# A minibinder on the helical face of a Nocardioides PE domain

The surface covered by this binder belongs to a PE domain-containing protein from Nocardioides. It is mostly helical and rich in alanine, leucine, isoleucine and phenylalanine, with a loop at one end and acidic side chains along its margins.

Target sequence: MSGEVRVDPPSLRRLATELDDVITLLAAAQQSISDSDTQADAFSPSGQPLAYAFLGAIEYAGNDAYEQAAQVASIQRRLNRTADQWEEAEEASTVRVIR

Starting binder, 84 residues: SYEDMKFAAFKAFVELAEKRVKELIEGEIDEETLKELKAIKNMLVVIHPFEVLITDDERYDEGIKEVEKLIKEIEEYLEKAESS

A model of the two together, with the target as the first chain:
């Protein structure tokens, strides 16, 4: 990248904190899938195709949510680590300037 | 492709949900009908946030709106049936 890139540790930490909310939402959604068993006694024979179509669609959604939660957690850890490293570099530079 | 199959599964679910809700609402009001409509609403409520949060594929937009519409239709129907 030929332009300037500004690293802002507080902004990185805010993003990591916002990712906590995303992880929480994904975990709640995964729990909803686990709690949403299609009950055979809720559906007549005419409703069974819909019940099976739901299971197919929600399996894709559950797999994506699981994978995204893992990726979000990994990104979150890297954001915090990067912020820590940047702050350490800034502190080292600030200390050297002290008379 | 994986993305095409994922969309096809969502589309099939929404189309079947729309058809089944219409069949139930136009049929006789009885306890079994109300029970099935509640189950369908629960399925729609469960899947909705996944499709809104995960997809950036505009092919889903119409189906997401239909899911929202069906939830409201079921809620209104159940409210009327329980008030009677």

The structures and effects described here came from computational prediction, not measurement, and real binding may differ.

In the starting model, binder helix 1 ran from the target's Tyr60 and Asp64 to its Leu50 and Ser44. Helix 2 lay alongside, stretching from the target's loop residue Phe43 across Phe54 and Ile58 to Ala65. Each candidate carried one or two binder mutations and was compared with the baseline, the best design up to that point.

## Helix 2 along the hydrophobic face

Our model suggested that Phe50Leu did not appreciably affect recognition of the target. The phenyl ring had spanned the target's Ala29, Ile33, Ile58, Ala61 and Ala65, while leucine reached only Ala29, Ile33 and Ala61. A smaller hydrophobic group apparently sufficed here, though the starting design remained the baseline.

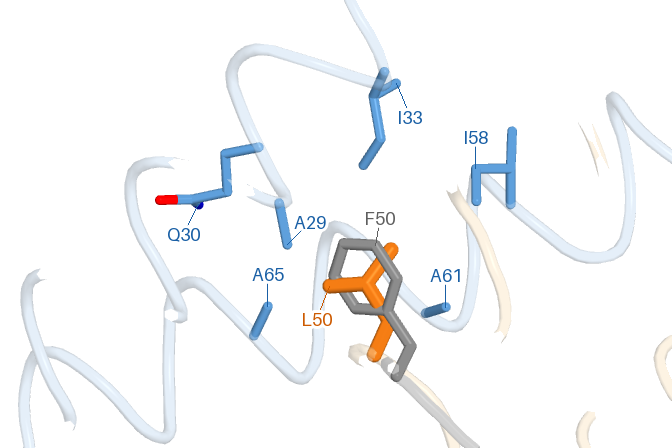
Phe50Leu near target Ala29, Ile33, Ile58 and Ala61, with the old side chain gray, the new one orange and target residues blue. The close-ups each come from a single predicted structure, whose polar contacts are dashed; the text follows the consensus of the predictions, so the two can differ.

Carrying Val46Leu and Ile54Val, the binder was predicted to attach with about equal firmness. Leucine kept the target's Ser32 and Ile58 and traded Phe54 for Ile33. At binder position 54, valine retained the target's Asp64 but let go of Ala65. Gains and losses may have cancelled, and the pair was not kept.

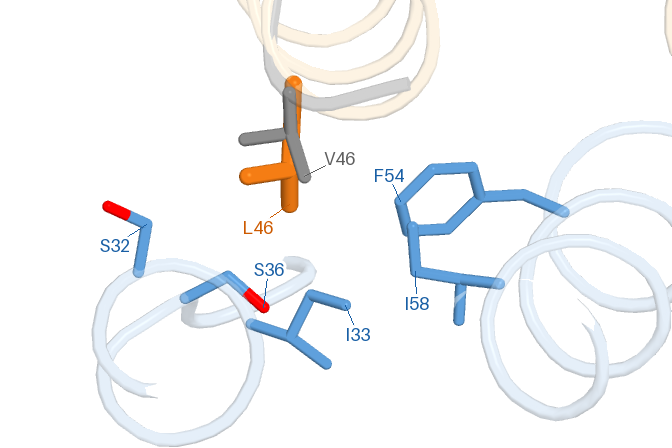
Val46Leu among target Ser32, Ile33, Phe54 and Ile58.

The modeled complex suggested that Met43Gln with Val46Leu tightened binding. This time Leu46 reached the target's Ile33 while keeping Ser32, Phe54 and Ile58. Gln43 stayed against the target's Phe43 and Phe54 but lost methionine's contact with Leu50, and binder Glu36 gained a hydrogen bond to target Ser44. Fuller packing around leucine is a plausible contributor, but neither mutation was tested alone. Both entered the baseline.

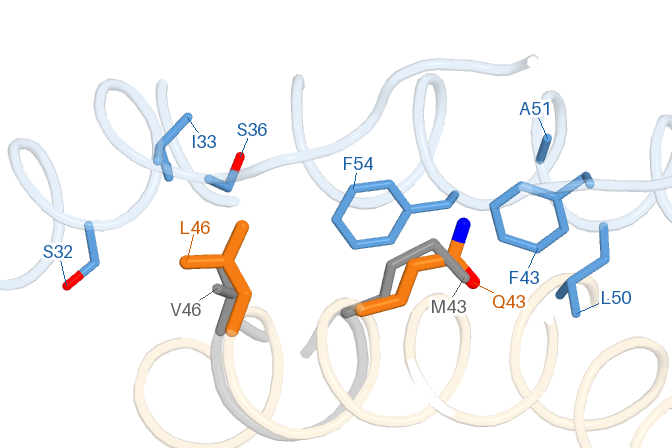
Val46Leu and Met43Gln with target Ser32, Ile33, Phe43, Leu50 and Phe54.

As I read the prediction, Glu51Asp was a non-event for binding. Glutamate had only grazed the target's Ala61, and the shorter aspartate had no consistent partner. Binder Phe50 also slipped off target Ile33 without evident cost. Keeping the charge at such a peripheral site probably changed little, and the baseline stood.

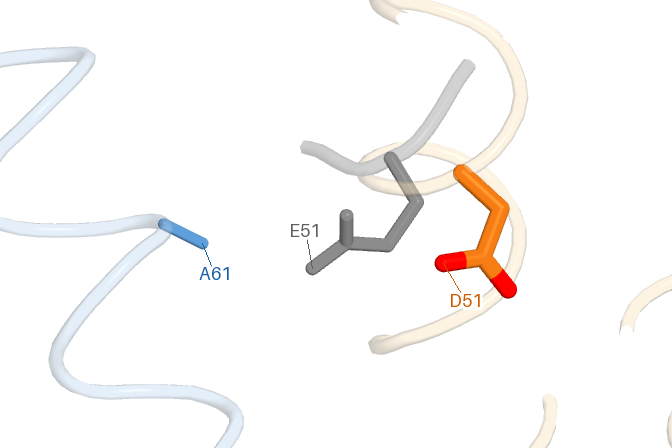
Glu51Asp beside target Ala61.

For Gln43Leu with Phe50Val, the model indicated impaired binding. Leucine met the same target residues as glutamine, Phe43 and Phe54, but Val50 retained only Ala61 from the ring's broad footprint. Binder Leu46 also lost target Ile58, and binder Ile47 lost Ala57. Helix 2 seemed less well seated, although the cost could not be assigned to either mutation. Both were dropped.

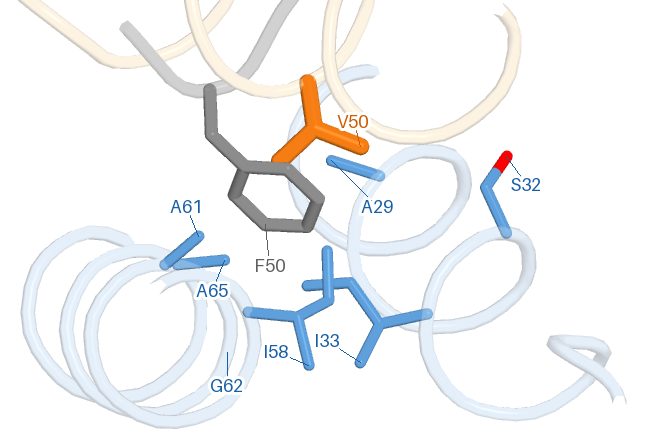
Phe50Val with target Ala29, Ile33, Ile58, Ala61 and Ala65.

## The target's central patch and adjoining loop

Predicted binding after Phe13Asn remained comparable. On helix 1, the ring had rested against the target's Leu50, Ala53 and Phe54. Asparagine gave up Leu50 but stayed near the other two and hydrogen-bonded to the backbone of Ala53. Binder Gln43 meanwhile left target Phe43 and bonded to the backbone of Asp37. These polar contacts may have offset the lost hydrophobic area. The baseline kept phenylalanine.

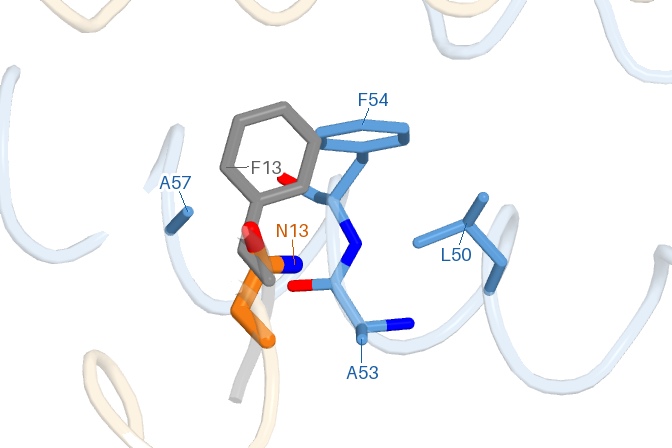
Phe13Asn over target Leu50, Ala53, Phe54 and Ala57.

Our model suggested that Glu36Trp with Leu46Met severely hindered recognition, and it could no longer place the binder reliably. Glu36 had leaned on the target's Phe43 and hydrogen-bonded to Ser44, backbone included, while Leu46 had filled the space between Ser32, Ile33, Phe54 and Ile58. A bulky indole cannot accept hydrogen bonds as a carboxylate does, so I suspected tryptophan, but methionine was not cleared. Neither was retained.

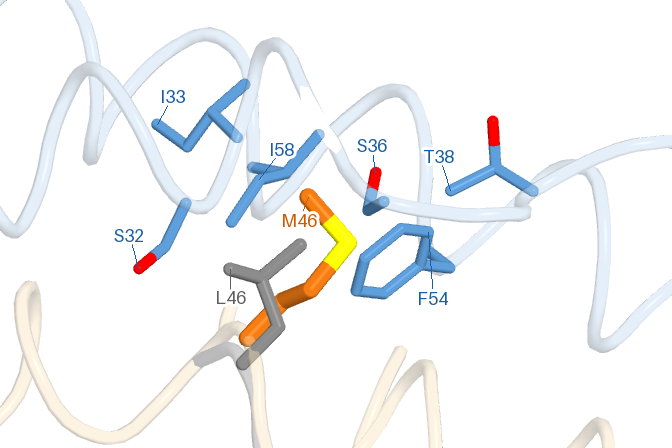
Leu46Met, laid onto the earlier design's pose, near target Ser32, Ile33, Phe54 and Ile58.

## Around the target's Ala29, Phe54 and Tyr60

With Met5Arg and Phe50Val, the binder was expected to hold about as firmly as the baseline, which stayed in place. Arginine, like methionine, merely brushed the target's Tyr60. Val50 lost the target's Ile58 and Ala65 but kept Ala29, Ile33 and Ala61. Elsewhere, binder Ala39 and Asn42 engaged target Gln39, and binder Leu53 reached Leu26. Valine could evidently be accommodated, perhaps because other parts of helix 2 made up the difference.

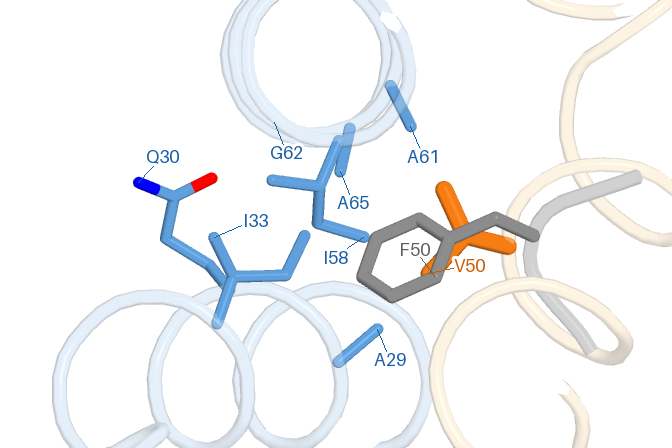
Phe50Val facing target Ala29, Ile33, Ile58 and Ala61.

In the modeled complex, Phe50Lys together with Glu51Asp loosened binding drastically, leaving no trustworthy arrangement to inspect. Glu51Asp alone had been harmless on this same baseline, which pointed to lysine. Its charge would have faced the target's Ala29, Ile33, Ile58 and Ala61, none of which could compensate for its removal from water. The candidate was discarded.

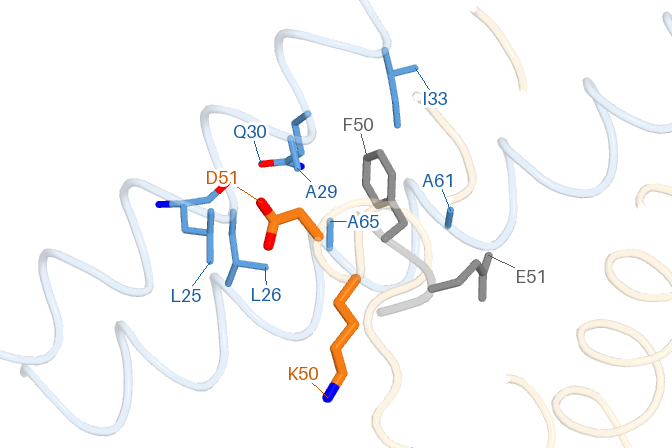
Phe50Lys and Glu51Asp, laid onto the earlier design's pose, near target Ala29, Ile33, Ala61 and Ala65.

I took the prediction for Met5Phe with Gln43Trp as a heavy loss for binding. No dependable binding mode emerged, and both were left behind. Met5 had been at the fringe of the target's Tyr60, whereas Gln43 sat against its Phe43 and Phe54. Crowding those rings with an indole seemed the likelier problem, though the pair did not isolate it.

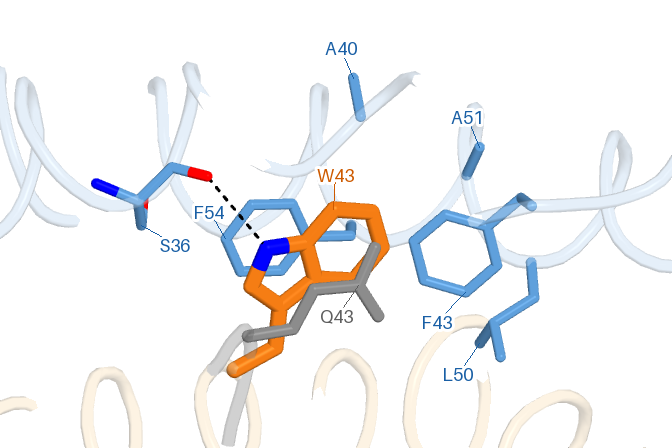
Gln43Trp near target Phe43, Leu50, Ala51 and Phe54.

For Lys6Arg with Phe50Val, the model indicated improved binding. Arginine preserved lysine's contact with the target's Tyr60 and its salt bridge to Asp64, and binder Tyr2 now also lay against Asp64. Val50 touched just the target's Ala29 and Ile33, while binder Ala39 and Asn42 again engaged Gln39. Since valine had brought no gain in its earlier pairings, the guanidinium group, well suited to a carboxylate, may have mattered, but it was not tested alone. The baseline took both mutations.

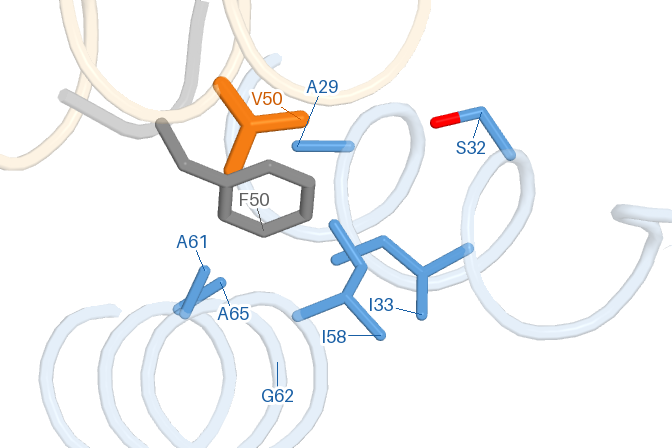
Phe50Val amid target Ala29, Ser32, Ile33, Ile58 and Ala61.

## The end near the target's Asp64 and Leu25

Computed binding after Tyr2Asp and Leu53Val deteriorated. Tyrosine had rested on the target's Tyr60 and hydrogen-bonded to Asp64; aspartate made no lasting contact and may have been repelled by that acid. Leu53 had covered the target's Leu25 and Leu26, while valine scarcely reached Leu25. Either loss could have mattered, and small gains elsewhere apparently did not compensate. The baseline was unchanged.

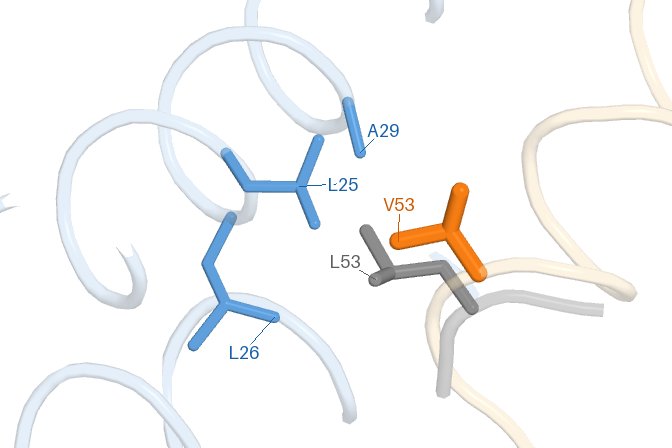
Leu53Val opposite target Leu25, Leu26 and Ala29.

Our model suggested that Arg6Val with Glu51Leu greatly hindered recognition, to the point that the binder's position became uncertain. Valine could neither form the salt bridge to the target's Asp64 nor match arginine's reach along Tyr60. Glu51 had only skimmed the target's Ala57 and Ala61, so I suspected position 6, without excluding a cost from leucine. The pair was set aside.

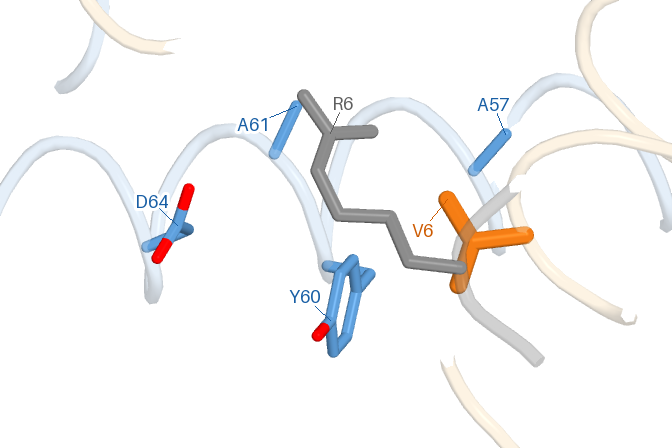
Arg6Val near target Ala57, Tyr60, Ala61 and Asp64.

## Helix 3 and the flanks of the interface

Carrying Ile64Leu, the binder was predicted to attach more firmly. This residue lay in helix 3, and neither side chain made a persistent contact with the target, so the contacts did not explain the result. Leucine generally suits a helix better than isoleucine and might have steadied the binder's own fold. It joined the baseline.

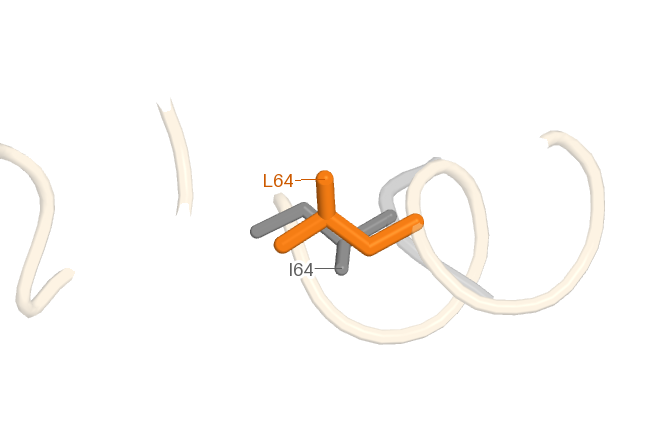
Ile64Leu, with no target residue close enough to be drawn.

The modeled complex suggested that Leu16Phe with Asn42Phe loosened binding, and neither was kept. Phe16 extended leucine's contact with the target's Leu50 to Pro49 and Ala53. Phe42 lay against the target's Ser36 but forfeited asparagine's hydrogen bond to Gln39, and binder Ala39 lost Gln39 too. The added aromatic surface may not have repaid the loosened hold on the loop.

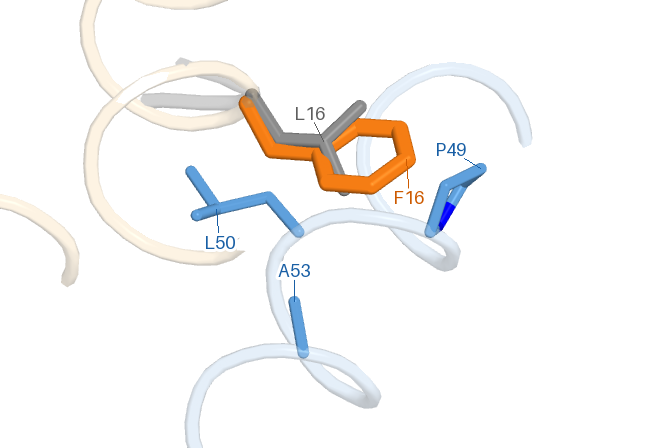
Leu16Phe against target Pro49, Leu50 and Ala53.

By my reading of the model, Gln43Ser with Leu53Phe was a loss for binding. The short serine kept the target's Phe54 but no longer reached Phe43. Phenylalanine found the same partners as leucine, the target's Leu25 and Leu26. Binder Ala39 and Asn42 both lost target Gln39, and binder Phe13 lost Ala57. Weaker packing near the loop was a plausible cause, though not an isolated one. The baseline stood.

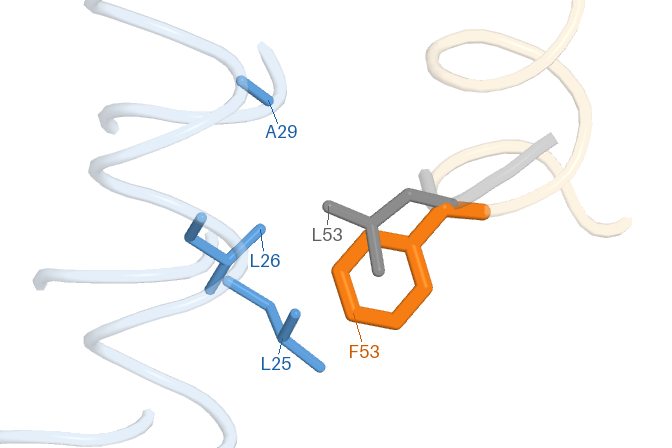
Leu53Phe beside target Leu25, Leu26 and Ala29.

## The target's Phe43 loop and neighboring helix

For Ile40Glu with Ile54Val, the model indicated sharply impaired binding and gave no credible placement. Ile40 had nestled against the target's Phe43 and Leu50, an unwelcoming spot for a carboxylate. Binder Ile54 had touched the target's Ala61 and Ala65, with a backbone hydrogen bond to Gln68. Valine there had been tolerated in an earlier pairing, making the buried charge the stronger suspect. Neither mutation went forward.

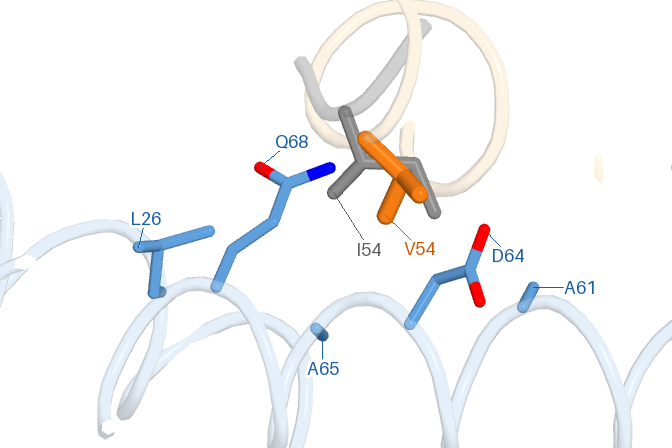
Ile54Val, laid onto the earlier design's pose, near target Ala61, Asp64, Ala65 and Gln68.

Predicted binding after Met5Glu remained comparable, and methionine stayed. Both side chains made only glancing contact with the target's Tyr60. Together with the earlier arginine candidate, this suggested a largely exposed position that accepted either charge.

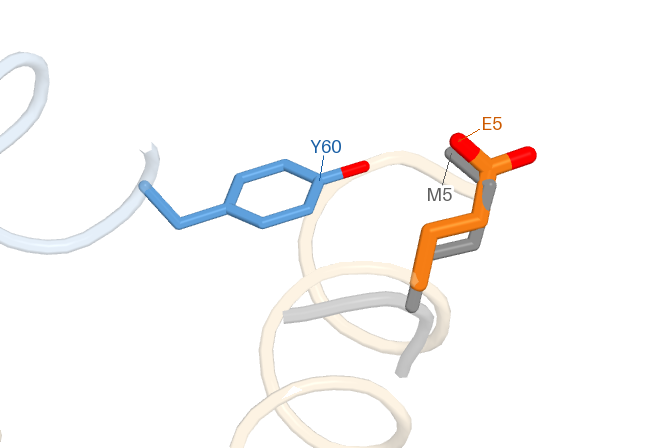
Met5Glu beside target Tyr60.

Our model suggested that Glu36Asp with Ile47Arg severely hindered recognition, with no convincing complex remaining. Glu36 had contacted the target's Ala42 and Phe43 and hydrogen-bonded to Ser44, which a shorter acid might struggle to reach. Arginine would have brought bulk and charge to where Ile47 met the target's Ala57 and Ile58. Either could have been responsible, and both were dropped.

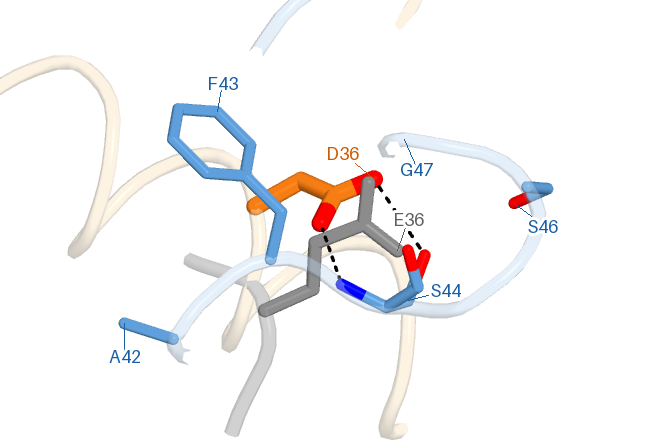
Glu36Asp near target Ala42, Phe43 and Ser44.

## The whole interface

The best design carried Lys6Arg, Met43Gln, Val46Leu, Phe50Val and Ile64Leu. It was predicted to bind far better than the starting design, with a confidently modeled interface.

Final binder: SYEDMRFAAFKAFVELAEKRVKELIEGEIDEETLKELKAIKNQLVLIHPVEVLITDDERYDEGLKEVEKLIKEIEEYLEKAESS

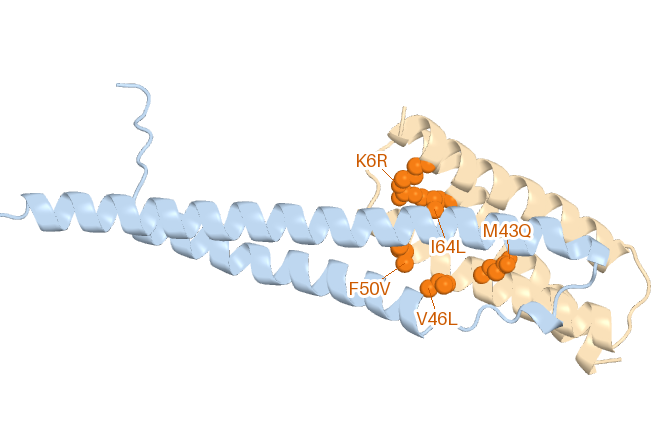
The final complex, with the target pale blue, the binder pale orange and side chains that differ from the start as orange spheres.

The predictions favored a hydrophobic stripe along binder helix 2: Ile40 against the target's Phe43 and Leu50, Leu46 and Ile47 around Ile58, a nonpolar residue at 50 facing Ala29 and Ile33, and Leu53 over Leu25 and Leu26. Position 50 did not need a ring, although valine's success depended on the accompanying mutation. At binder position 43, glutamine fared best, while candidates bearing leucine, serine or tryptophan fell behind. On helix 1, Phe13, Leu16 and Ala17 covered the target's Leu50, though asparagine could stand in at 13.

At the ends of that stripe, the models favored specific polar partners. Binder Tyr2 and a long basic residue at 6, arginine in the best design, served the target's Tyr60 and Asp64. Binder Glu36 and Arg20 held Ser44, and Asn42 held Gln39. Binder position 5 was permissive of charge, and leucine was preferred at 64, away from the interface.

Most of the warnings came from paired mutations and so remain inferences. The predictions argued against charges at binder positions 40, 47 and 50, tryptophan at 36 or 43, and replacements that strip the target's Asp64, Ser44 or Gln39 of their polar partners.